# Nanobody variants against a helical site on a mycobacterial heme peroxidase

The site on this Mycobacteriaceae heme peroxidase mixes hydrophobic side chains with charged and polar groups across helices and adjoining loops. A binder must cover the nonpolar surface without stripping water from polar groups that it cannot pair with.

Target sequence: MAEFTREELQRLIASCKRDLGPSNRWFTPDGYANSLALCVIDAIYSISANYRTVLNVLNRYRKLRTEQGGDADQDSIDDLLRTFDGVDPESWAGLVKNRQRTSTRSGILKSEAVFQQVHILRSHGIFTTPDVHNAVLGEHLADIEADWKAVPGQKVTWGYLFILARPHPPEDGNNASGGPSGLTPTPDLLVRYAERVIGVKPDRMIIRYVANALGVAGRALPSEKAAAVVRAAALAEGWDVFSLDHTIWRYQSKRPHLRP

Starting nanobody (VHH): EVQLVESGGGVVQPGRSLRLSCAASGFTLSRYFTHWVRQAPGKGLEWIGNIFGSNLRKYNPSLKSLVTISRDDSTNTLYLQMNSLRAEDTAIYYCARSDRFGPVKVSRSDFNYWGKGTLVTVSS

The predicted pose of the binder on its target:
């Protein structure tokens, strides 16, 4: 049971207001509602790279897919895998004009990581963003996580994948974007997804930030408590929980966390 | 044509080590899940582990401390190193390729291509 005091919650809120700047400027990636392929590419190429570098890779992949008669914004894992037909990962890196590695010392080509992760997801029956949603809410997530994280440099991309592939609020029936208060998210799906993605095993950067805010050693802060107080801070302040989580991560990782 | 050819089997004393080889042709080992599977006399298939890409390995948890799978990309050859062999390791050892599923409980139909196997007999 993850318990926190009112004082701990208020310390975290104060820390976030001091450190993160105005919430309407927090950088959160838009994601790719219909393309798990773009989610995978974005997550992997985001390792130690600025966002413009990632956009260039994505746009070159989009161009490749358009030339093949497809639409990258609708690509499944099988569509991405087919771009490797007759193309080794070194040559694939040439197609997107990026030969970066997952790390400088012990990494592999990011294109090799894409190839490995496509096969891993496919081996778990995950082809599309709805398949990711089902996997996150299902009973086998830990097995998929273990396989994903076995690829060099991919411990840090696991959480990114879920942010990029996250469900978006439905607009069925009333074009909810037109309501006086805007769209109301589907509470059950979004809440359950957020609880599984953010609440079960937060990134170590999140744990560090929360520990500093609460004035405790990182080793002394249970991961479930760190996640619970982050979710509570988002609720108390009316902040989007995915935006808060990602902005904390960018801040703690010394990455730009505000939109220009 | 896809072919997988195992070698290195034979009679070995308990406690010794043995390395099996699998020469692959018709495809590049690193682009597919490739596996070692064994079948002891009178028993079902037992998955040992696989290798994929430059560095990804997965093992049957019951065998993890006893075996190592490796690959030489220059010769397109898959290896199985087995240590501290026991009589219960007596089996026909196969290399196999799959496209889709990770291995856990296996049957012959879970793999697209099979070698013909190499017999390892652990006997004092």
């Amino acid at each position: 049971m993850a318990e926190f005091t009112r004082e701990e919650l208020q310390r975290l809120i104060a820390s976030c207001k001091r450190d993160l700047g105005p919430s309407n400027r927090w950088f959160t990636p838009d994601g790719y509602a219909n393309s798990l392929a773009l989610c995978v590419i974005d997550a992997i190429y985001s390792i130690s790279a600025n966002y413009r570098t990632v956009l260039n890779v994505l746009n070159r992949y989009r161009k490749l897919r358009t030339e093949q008669g497809g639409d990258a914004d609708q690509d499944s894992i099988d569509d991405l895998l087919r771009t490797f037909d007759g193309v080794d990962p070194e040559s694939w890196a040439g197609l997107v004009k990026n030969r970066q590695r997952t790390s400088t010392r012990s990494g592999i080509l990011k294109s090799e990581a894409v190839f490995q992760q496509v096969h891993i997801l496919r081996s778990h029956g995950i082809f599309t963003t709805p398949d990711v949603h089902n996997a996150v809410l299902g009973e086998h997530l830990a097995d998929i996580e273990a396989d994903w994280k076995a690829v060099p440099g991919q411990k840090v991309t696991w959480g990114y994948l879920f942010i990029l592939a996250r469900p978006h609020p439905p607009e069925d029936g009333n074009n909810a974007s037109g309501g006086p208060s805007g769209l109301t998210p589907t509470p059950d799906l979004l809440v359950r997804y957020a609880e599984r993605v953010i609440g079960v095993k937060p990134d170590r950067m999140i744990i560090r930030y929360v520990a500093n805010a609460l004035g405790v050693a990182g080793r002394a802060l249970p991961s479930e408590k760190a996640a619970a107080v982050v979710r509570a801070a988002a609720l108390a302040e009316g902040w989007d929980v995915f935006s808060l989580d990602h902005t904390i991560w960018r801040y703690q990782s010394k990455r730009p966390h505000l939109r220009p | 044509e896809v072919q997988l050819v195992e070698s290195g089997g034979g009679v070995v004393q308990p406690g010794r080590s043995l390395r099996l080889s699998c020469a692959a042709s018709g495809f590049t080992l690193s682009r597919y899940f490739t596996h070692w599977v064994r079948q002891a006399p009178g028993k079902g298939l037992e998955w040992i582990g696989n290798i994929f890409g430059s560095n990804l390995r997965k093992y049957n948890p019951s065998l993890k401390s006893l075996v190592t799978i490796s690959r030489d990309d220059s010769t397109n050859t898959l290896y199985l190193q087995m240590n501290s062999l026991r009589a219960e390791d007596t089996a026909i050892y196969y290399c196999a390729r799959s496209d889709r599923f990770g291995p856990v409980k296996v049957s012959r139909s879970d793999f697209n291509y099979w070698g013909k196997g190499t017999l390892v007999t652990v006997s004092s």

All structures and mutation effects here come from computation, with none measured in the laboratory. Residues are numbered sequentially along each chain, not by an antibody scheme. Each round mutates the incumbent, the best design so far. Mutated residues belong to the binder, and the partners they contact belong to the target.

## Round 1

R31Y replaces a CDR1 arginine that hydrogen-bonds to the backbone of Phe84 and Val87, while F52Y alters a CDR2 ring lying against Phe115, Gln116 and His119. The pair ranks lower. No reliable binding geometry emerges, so the cost cannot be assigned to either tyrosine.

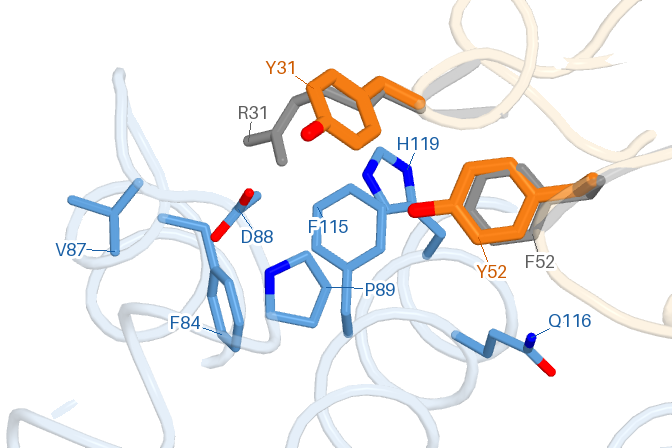
F52Y and R31Y, with old side chains gray and new ones orange, near target Phe84, Val87, Phe115 and His119 in blue. These views use one predicted model apiece and draw its polar contacts as dashes; the discussion ignores those that don't recur across predictions.

## Round 2

S54N changes a serine whose backbone hydrogen-bonds to Glu112, and F101V shrinks a CDR3 residue that grazes Ser123. The variant comes out ahead in the prediction and becomes the incumbent.

Asn54 hydrogen-bonds to Gln116 and touches Pro152, while Val101 meets Phe127. Binder Arg31 loses its Val87 bond but gains a salt bridge to Glu112. The longer reach of the amide and the new nonpolar contact may both contribute.

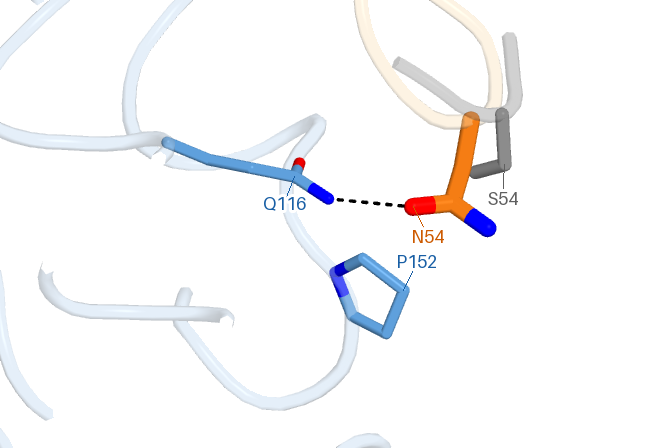
S54N beside target Gln116 and Pro152.

## Round 3

R31S removes an arginine now resting on Pro89 and Phe115 and pairing with Glu90 and Glu112. Y32L removes a ring touching His119. Together they are expected to hurt badly. The binder cannot be placed with confidence, perhaps because CDR1 loses charge and aromatic surface at once.

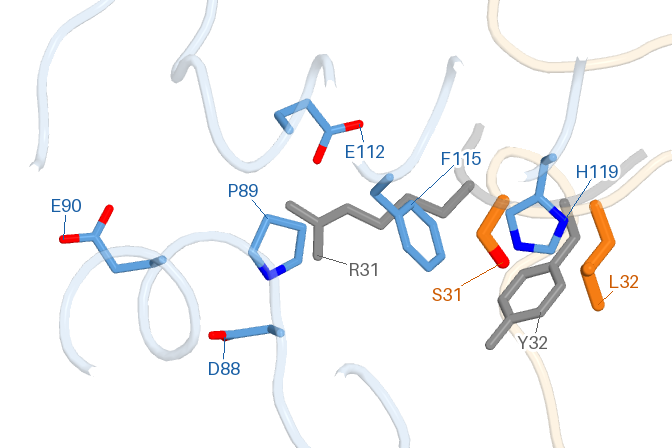
R31S and Y32L with target Glu90, Glu112, Phe115 and His119.

## Round 4

R31Q replaces the same arginine, joined by F52N, L56Q and V101W. Phe52 contacts Gln116, His119 and Ile120; Leu56 contacts Ile120 and Asp147; and Val101 touches Phe127. This combination falls far behind in the prediction. Its placement is uncertain, but two amides would plausibly cover target Ile120 poorly.

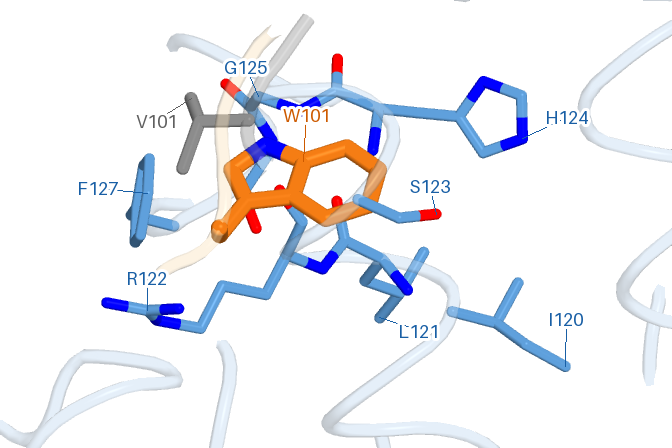
V101W near target Ile120, Ser123 and Phe127.

## Round 5

L56K puts a charge where leucine meets Ile120 and Asp147, and G102M enlarges a glycine at the edge of Ser123. The result ranks much lower. Lys56 only skims Ala146, Asp147 and Ala150, Met102 gains no new partner, and binder Asn54 loses its Gln116 bond. Lost hydrophobic packing is a likely cause, with no new salt bridge to compensate.

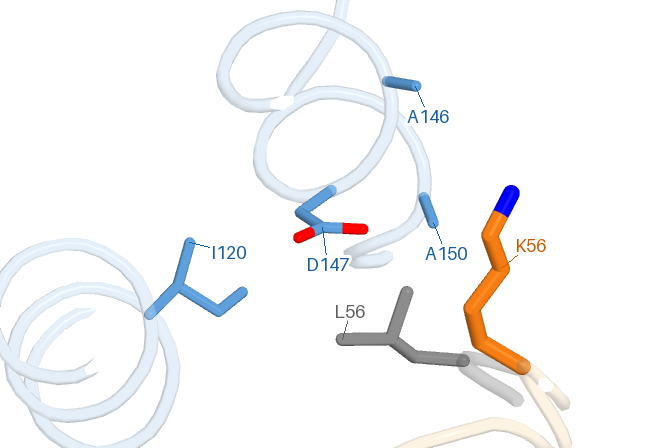
L56K among target Ile120, Ala146, Asp147 and Ala150.

## Round 6

N54F replaces the amide that engages Gln116 and Pro152, while G102Q changes the glycine near Ser123. The mutations are predicted to be harmful. Phe54 still touches Pro152, but Gln102 finds no lasting partner. The missing hydrogen bond, which a phenyl ring cannot supply, may explain part of the decline.

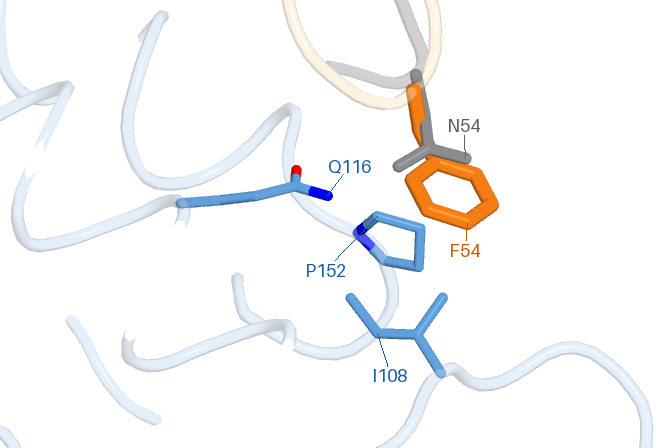
N54F with target Ile108, Gln116 and Pro152.

## Round 7

R31N replaces the arginine paired with Glu90 and Glu112. D99E lengthens a CDR3 aspartate that hydrogen-bonds to His119 and forms a salt bridge with Arg122. The prediction puts this variant far behind. No dependable complex is obtained, possibly because two charged contact points are disturbed together.

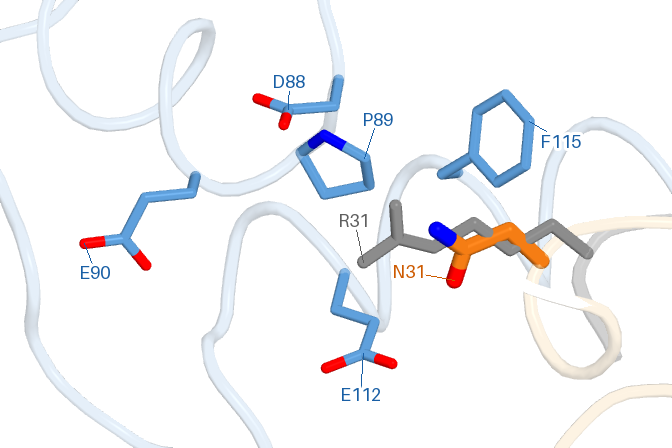
R31N near target Pro89, Glu90, Glu112 and Phe115.

## Round 8

R31N recurs, now with F52L, R100K and V101F. Beforehand, Arg31 pairs with the two glutamates, Phe52 lies on Gln116, His119 and Ile120, Arg100 brushes Arg122, and Val101 meets Phe127. The set is predicted to be helpful, and all four mutations carry forward.

The binder shifts on the target. Phe101 now covers Ile120, Asp147 and Ala150, and its backbone hydrogen-bonds to Ser123. Leu52 fits against Phe115, Gln116 and His119, while Asn31 and Lys100 make only glancing contact. Phe101 hardly reaches the target in the starting design, so its packing appears to depend on the surrounding residues and the binder's position.

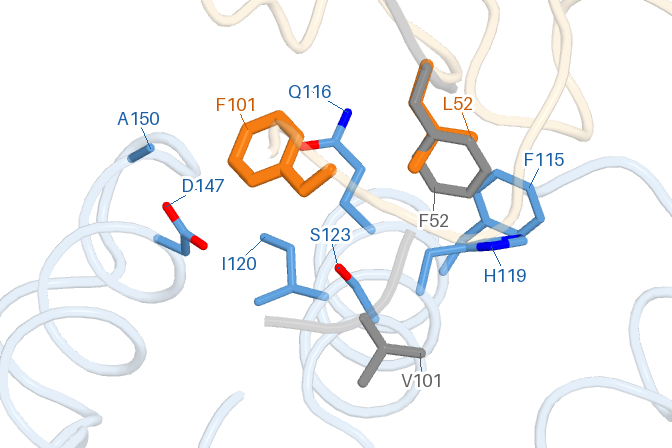
V101F and F52L with target Phe115, His119, Ile120, Asp147 and Ala150.

## Round 9

N31Q, F33H, L52R and G53F all face one target helix. Asn31 lightly touches Phe115 and His119, Phe33 rests on His119, Leu52 spans Phe115, Gln116 and His119, and Gly53 grazes Glu112 and Phe115. The variant ranks far lower. Without a trustworthy structure, buried charge at 52 and crowding at 53 remain conjectures.

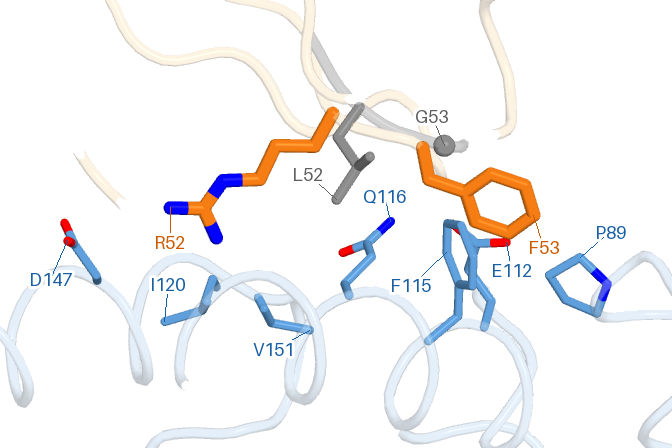
L52R and G53F near target Glu112, Phe115 and Gln116.

## Round 10

L52N and G53R alter the same helix-facing pair. N54D changes a residue whose backbone bonds to Glu112, and D99G deletes the carboxylate paired with Arg122. These mutations are expected to hurt severely. The binding mode is unresolved, although repulsion between Asp54 and target Glu112 could compound the lost salt bridge.

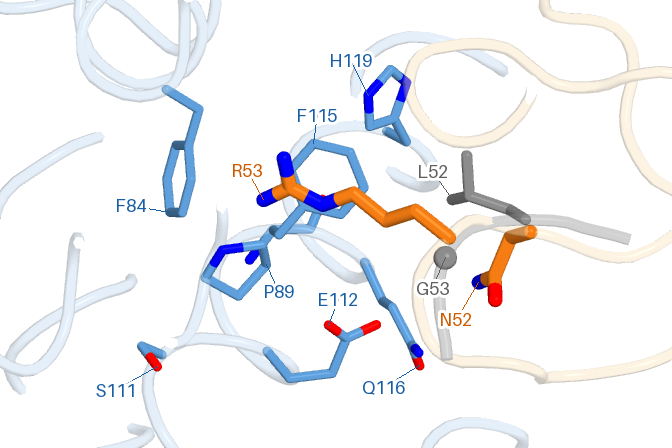
G53R and L52N beside target Glu112, Phe115, Gln116 and His119.

## Round 11

N31R restores arginine where asparagine just reaches Phe115 and His119, and R57K changes a residue with no persistent target contact. The design ranks higher and takes over as incumbent.

Arg31 hydrogen-bonds to the backbone of Phe84 and Val87 and lies against Phe84 and Phe115. Binder Lys100 gains a bond to the Ser123 backbone, while Lys57 remains unengaged. Arginine's length and hydrogen-bond donors probably suit these backbone carbonyls, although its effect is not separated from that of R57K.

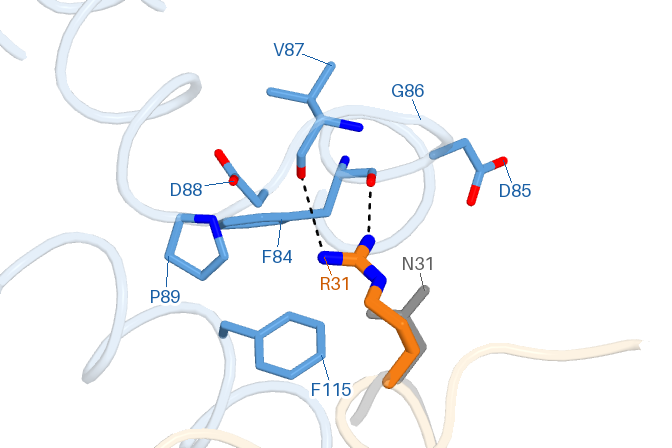
N31R with target Phe84, Val87 and Phe115.

## Round 12

R31T, L52N, L56Q and D99H replace, respectively, the arginine reaching Phe84 and Val87, the leucine on Phe115, the leucine on Ile120, Ala150 and Val151, and the partner of Arg122. The outcome is predicted to be very harmful. No convincing arrangement is found, plausibly because polar anchors and hydrophobic cover disappear together.

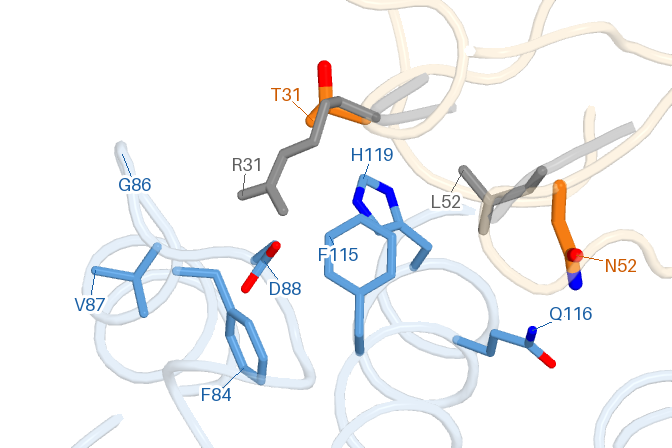
R31T and L52N near target Phe84, Val87, Phe115 and His119.

## Round 13

S30H enlarges a serine that skims Phe115, and K58L replaces the lysine paired with Asp147. This pair comes out far behind in the prediction. Its contacts cannot be established. Leucine cannot keep the salt bridge, but the added bulk of histidine may also matter.

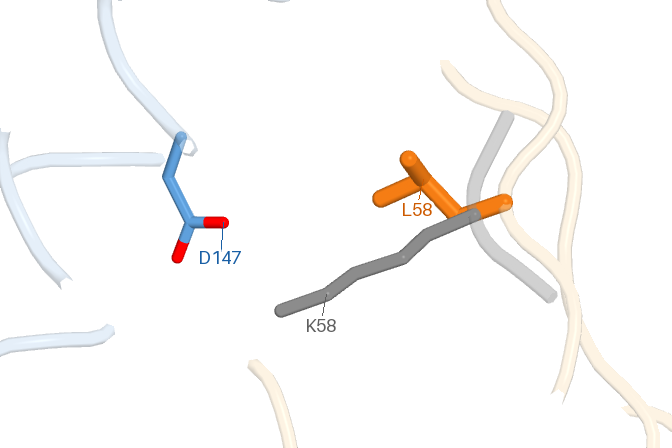
K58L opposite target Asp147.

## Round 14

R31N, N54S, D99E and P103I are tested together. In the incumbent, Arg31 bonds to Phe84 and Val87, the Asn54 backbone bonds to Glu112 and Gln116, Asp99 pairs with Arg122, and Pro103 has no regular partner. The combination is expected to hurt.

Glu99 keeps the salt bridge and Ser54 the Glu112 bond, but Asn31 only brushes Phe115 and His119, and Ile103 stays unengaged. Binder Lys100 and Phe101 both lose their bonds to Ser123, suggesting that the cost is spread across the loops.

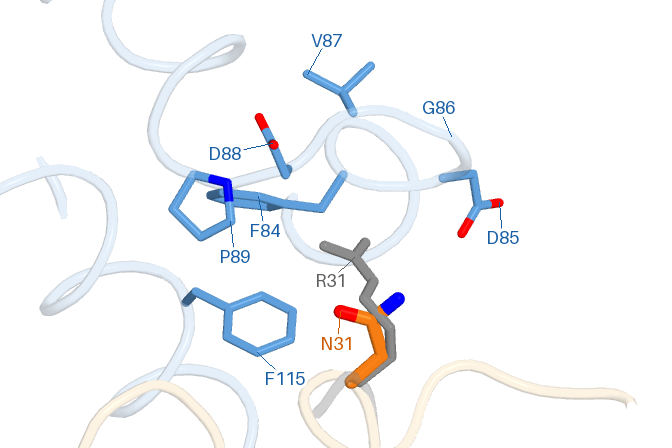
R31N beside target Phe84, Val87 and Phe115.

## Round 15

L52Y places a phenol where leucine meets Phe115, Gln116 and His119, while D99Q neutralizes the partner of Arg122. The variant ranks far below the incumbent. Its geometry is uncertain, and either crowding against the helix or the missing charge pair could be responsible.

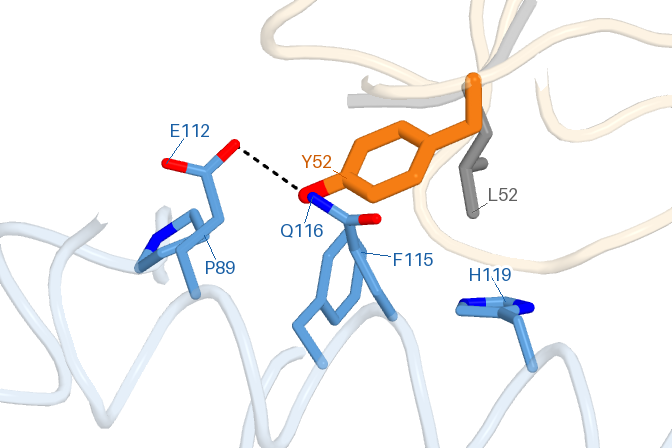
L52Y with target Phe115, Gln116 and His119.

## Round 16

R31N, N54S and D99E again alter the partners of Phe84, Glu112 and Arg122. With them, F101Y adds a hydroxyl to the ring covering Ile120, Asp147 and Ala150. The set is predicted to be strongly harmful and yields no reliable complex. The hydroxyl may fit that patch poorly, but the milder result of round 14 does not isolate it, because that variant also carries P103I.

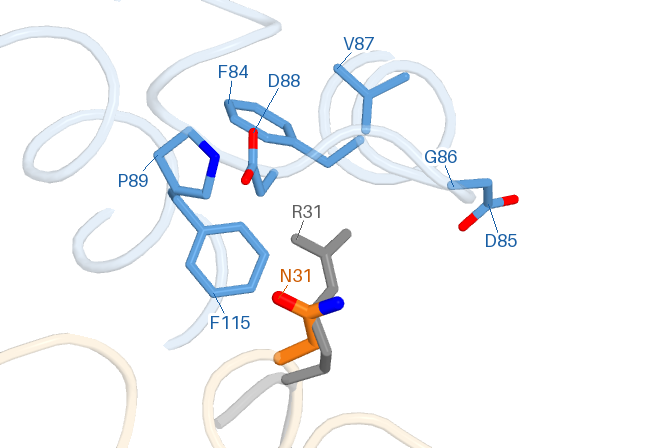
R31N near target Phe84, Val87, Pro89 and Phe115.

## What the predictions favor

The round 11 design is the best overall and ranks far higher than the start. Its net mutations are F52L, S54N, R57K and R100K, with Arg31 and Phe101 each replaced and later restored.

Final sequence: EVQLVESGGGVVQPGRSLRLSCAASGFTLSRYFTHWVRQAPGKGLEWIGNILGNNLKKYNPSLKSLVTISRDDSTNTLYLQMNSLRAEDTAIYYCARSDKFGPVKVSRSDFNYWGKGTLVTVSS

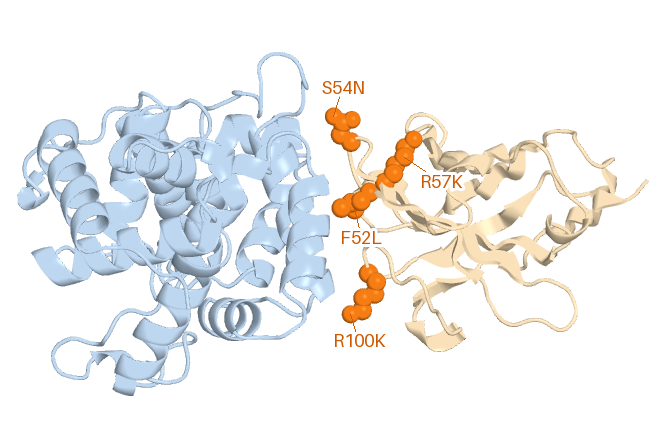
The final complex, with the target pale blue, the binder pale orange and side chains that differ from the start as orange spheres.

The predictions favor a hydrophobic center, with binder Phe33, Leu52, Leu56 and Phe101 covering the target surface around Phe115, His119, Ile120 and Ala150. Around it they favor matched polar groups: Arg31 reaching the backbone of Phe84 and Val87, a small neutral Asn54 beside Glu112 and Gln116, Lys58 opposite Asp147, Asp99 opposite Arg122, and Lys100 at the Ser123 backbone.

They disfavor variants that put polar or charged side chains at binder positions 52 or 56, add bulk at Gly53 or Gly102, or remove the charge at 58 or 99. Every round combines mutations, so these preferences are inferred from groups of changes and may depend on neighboring residues.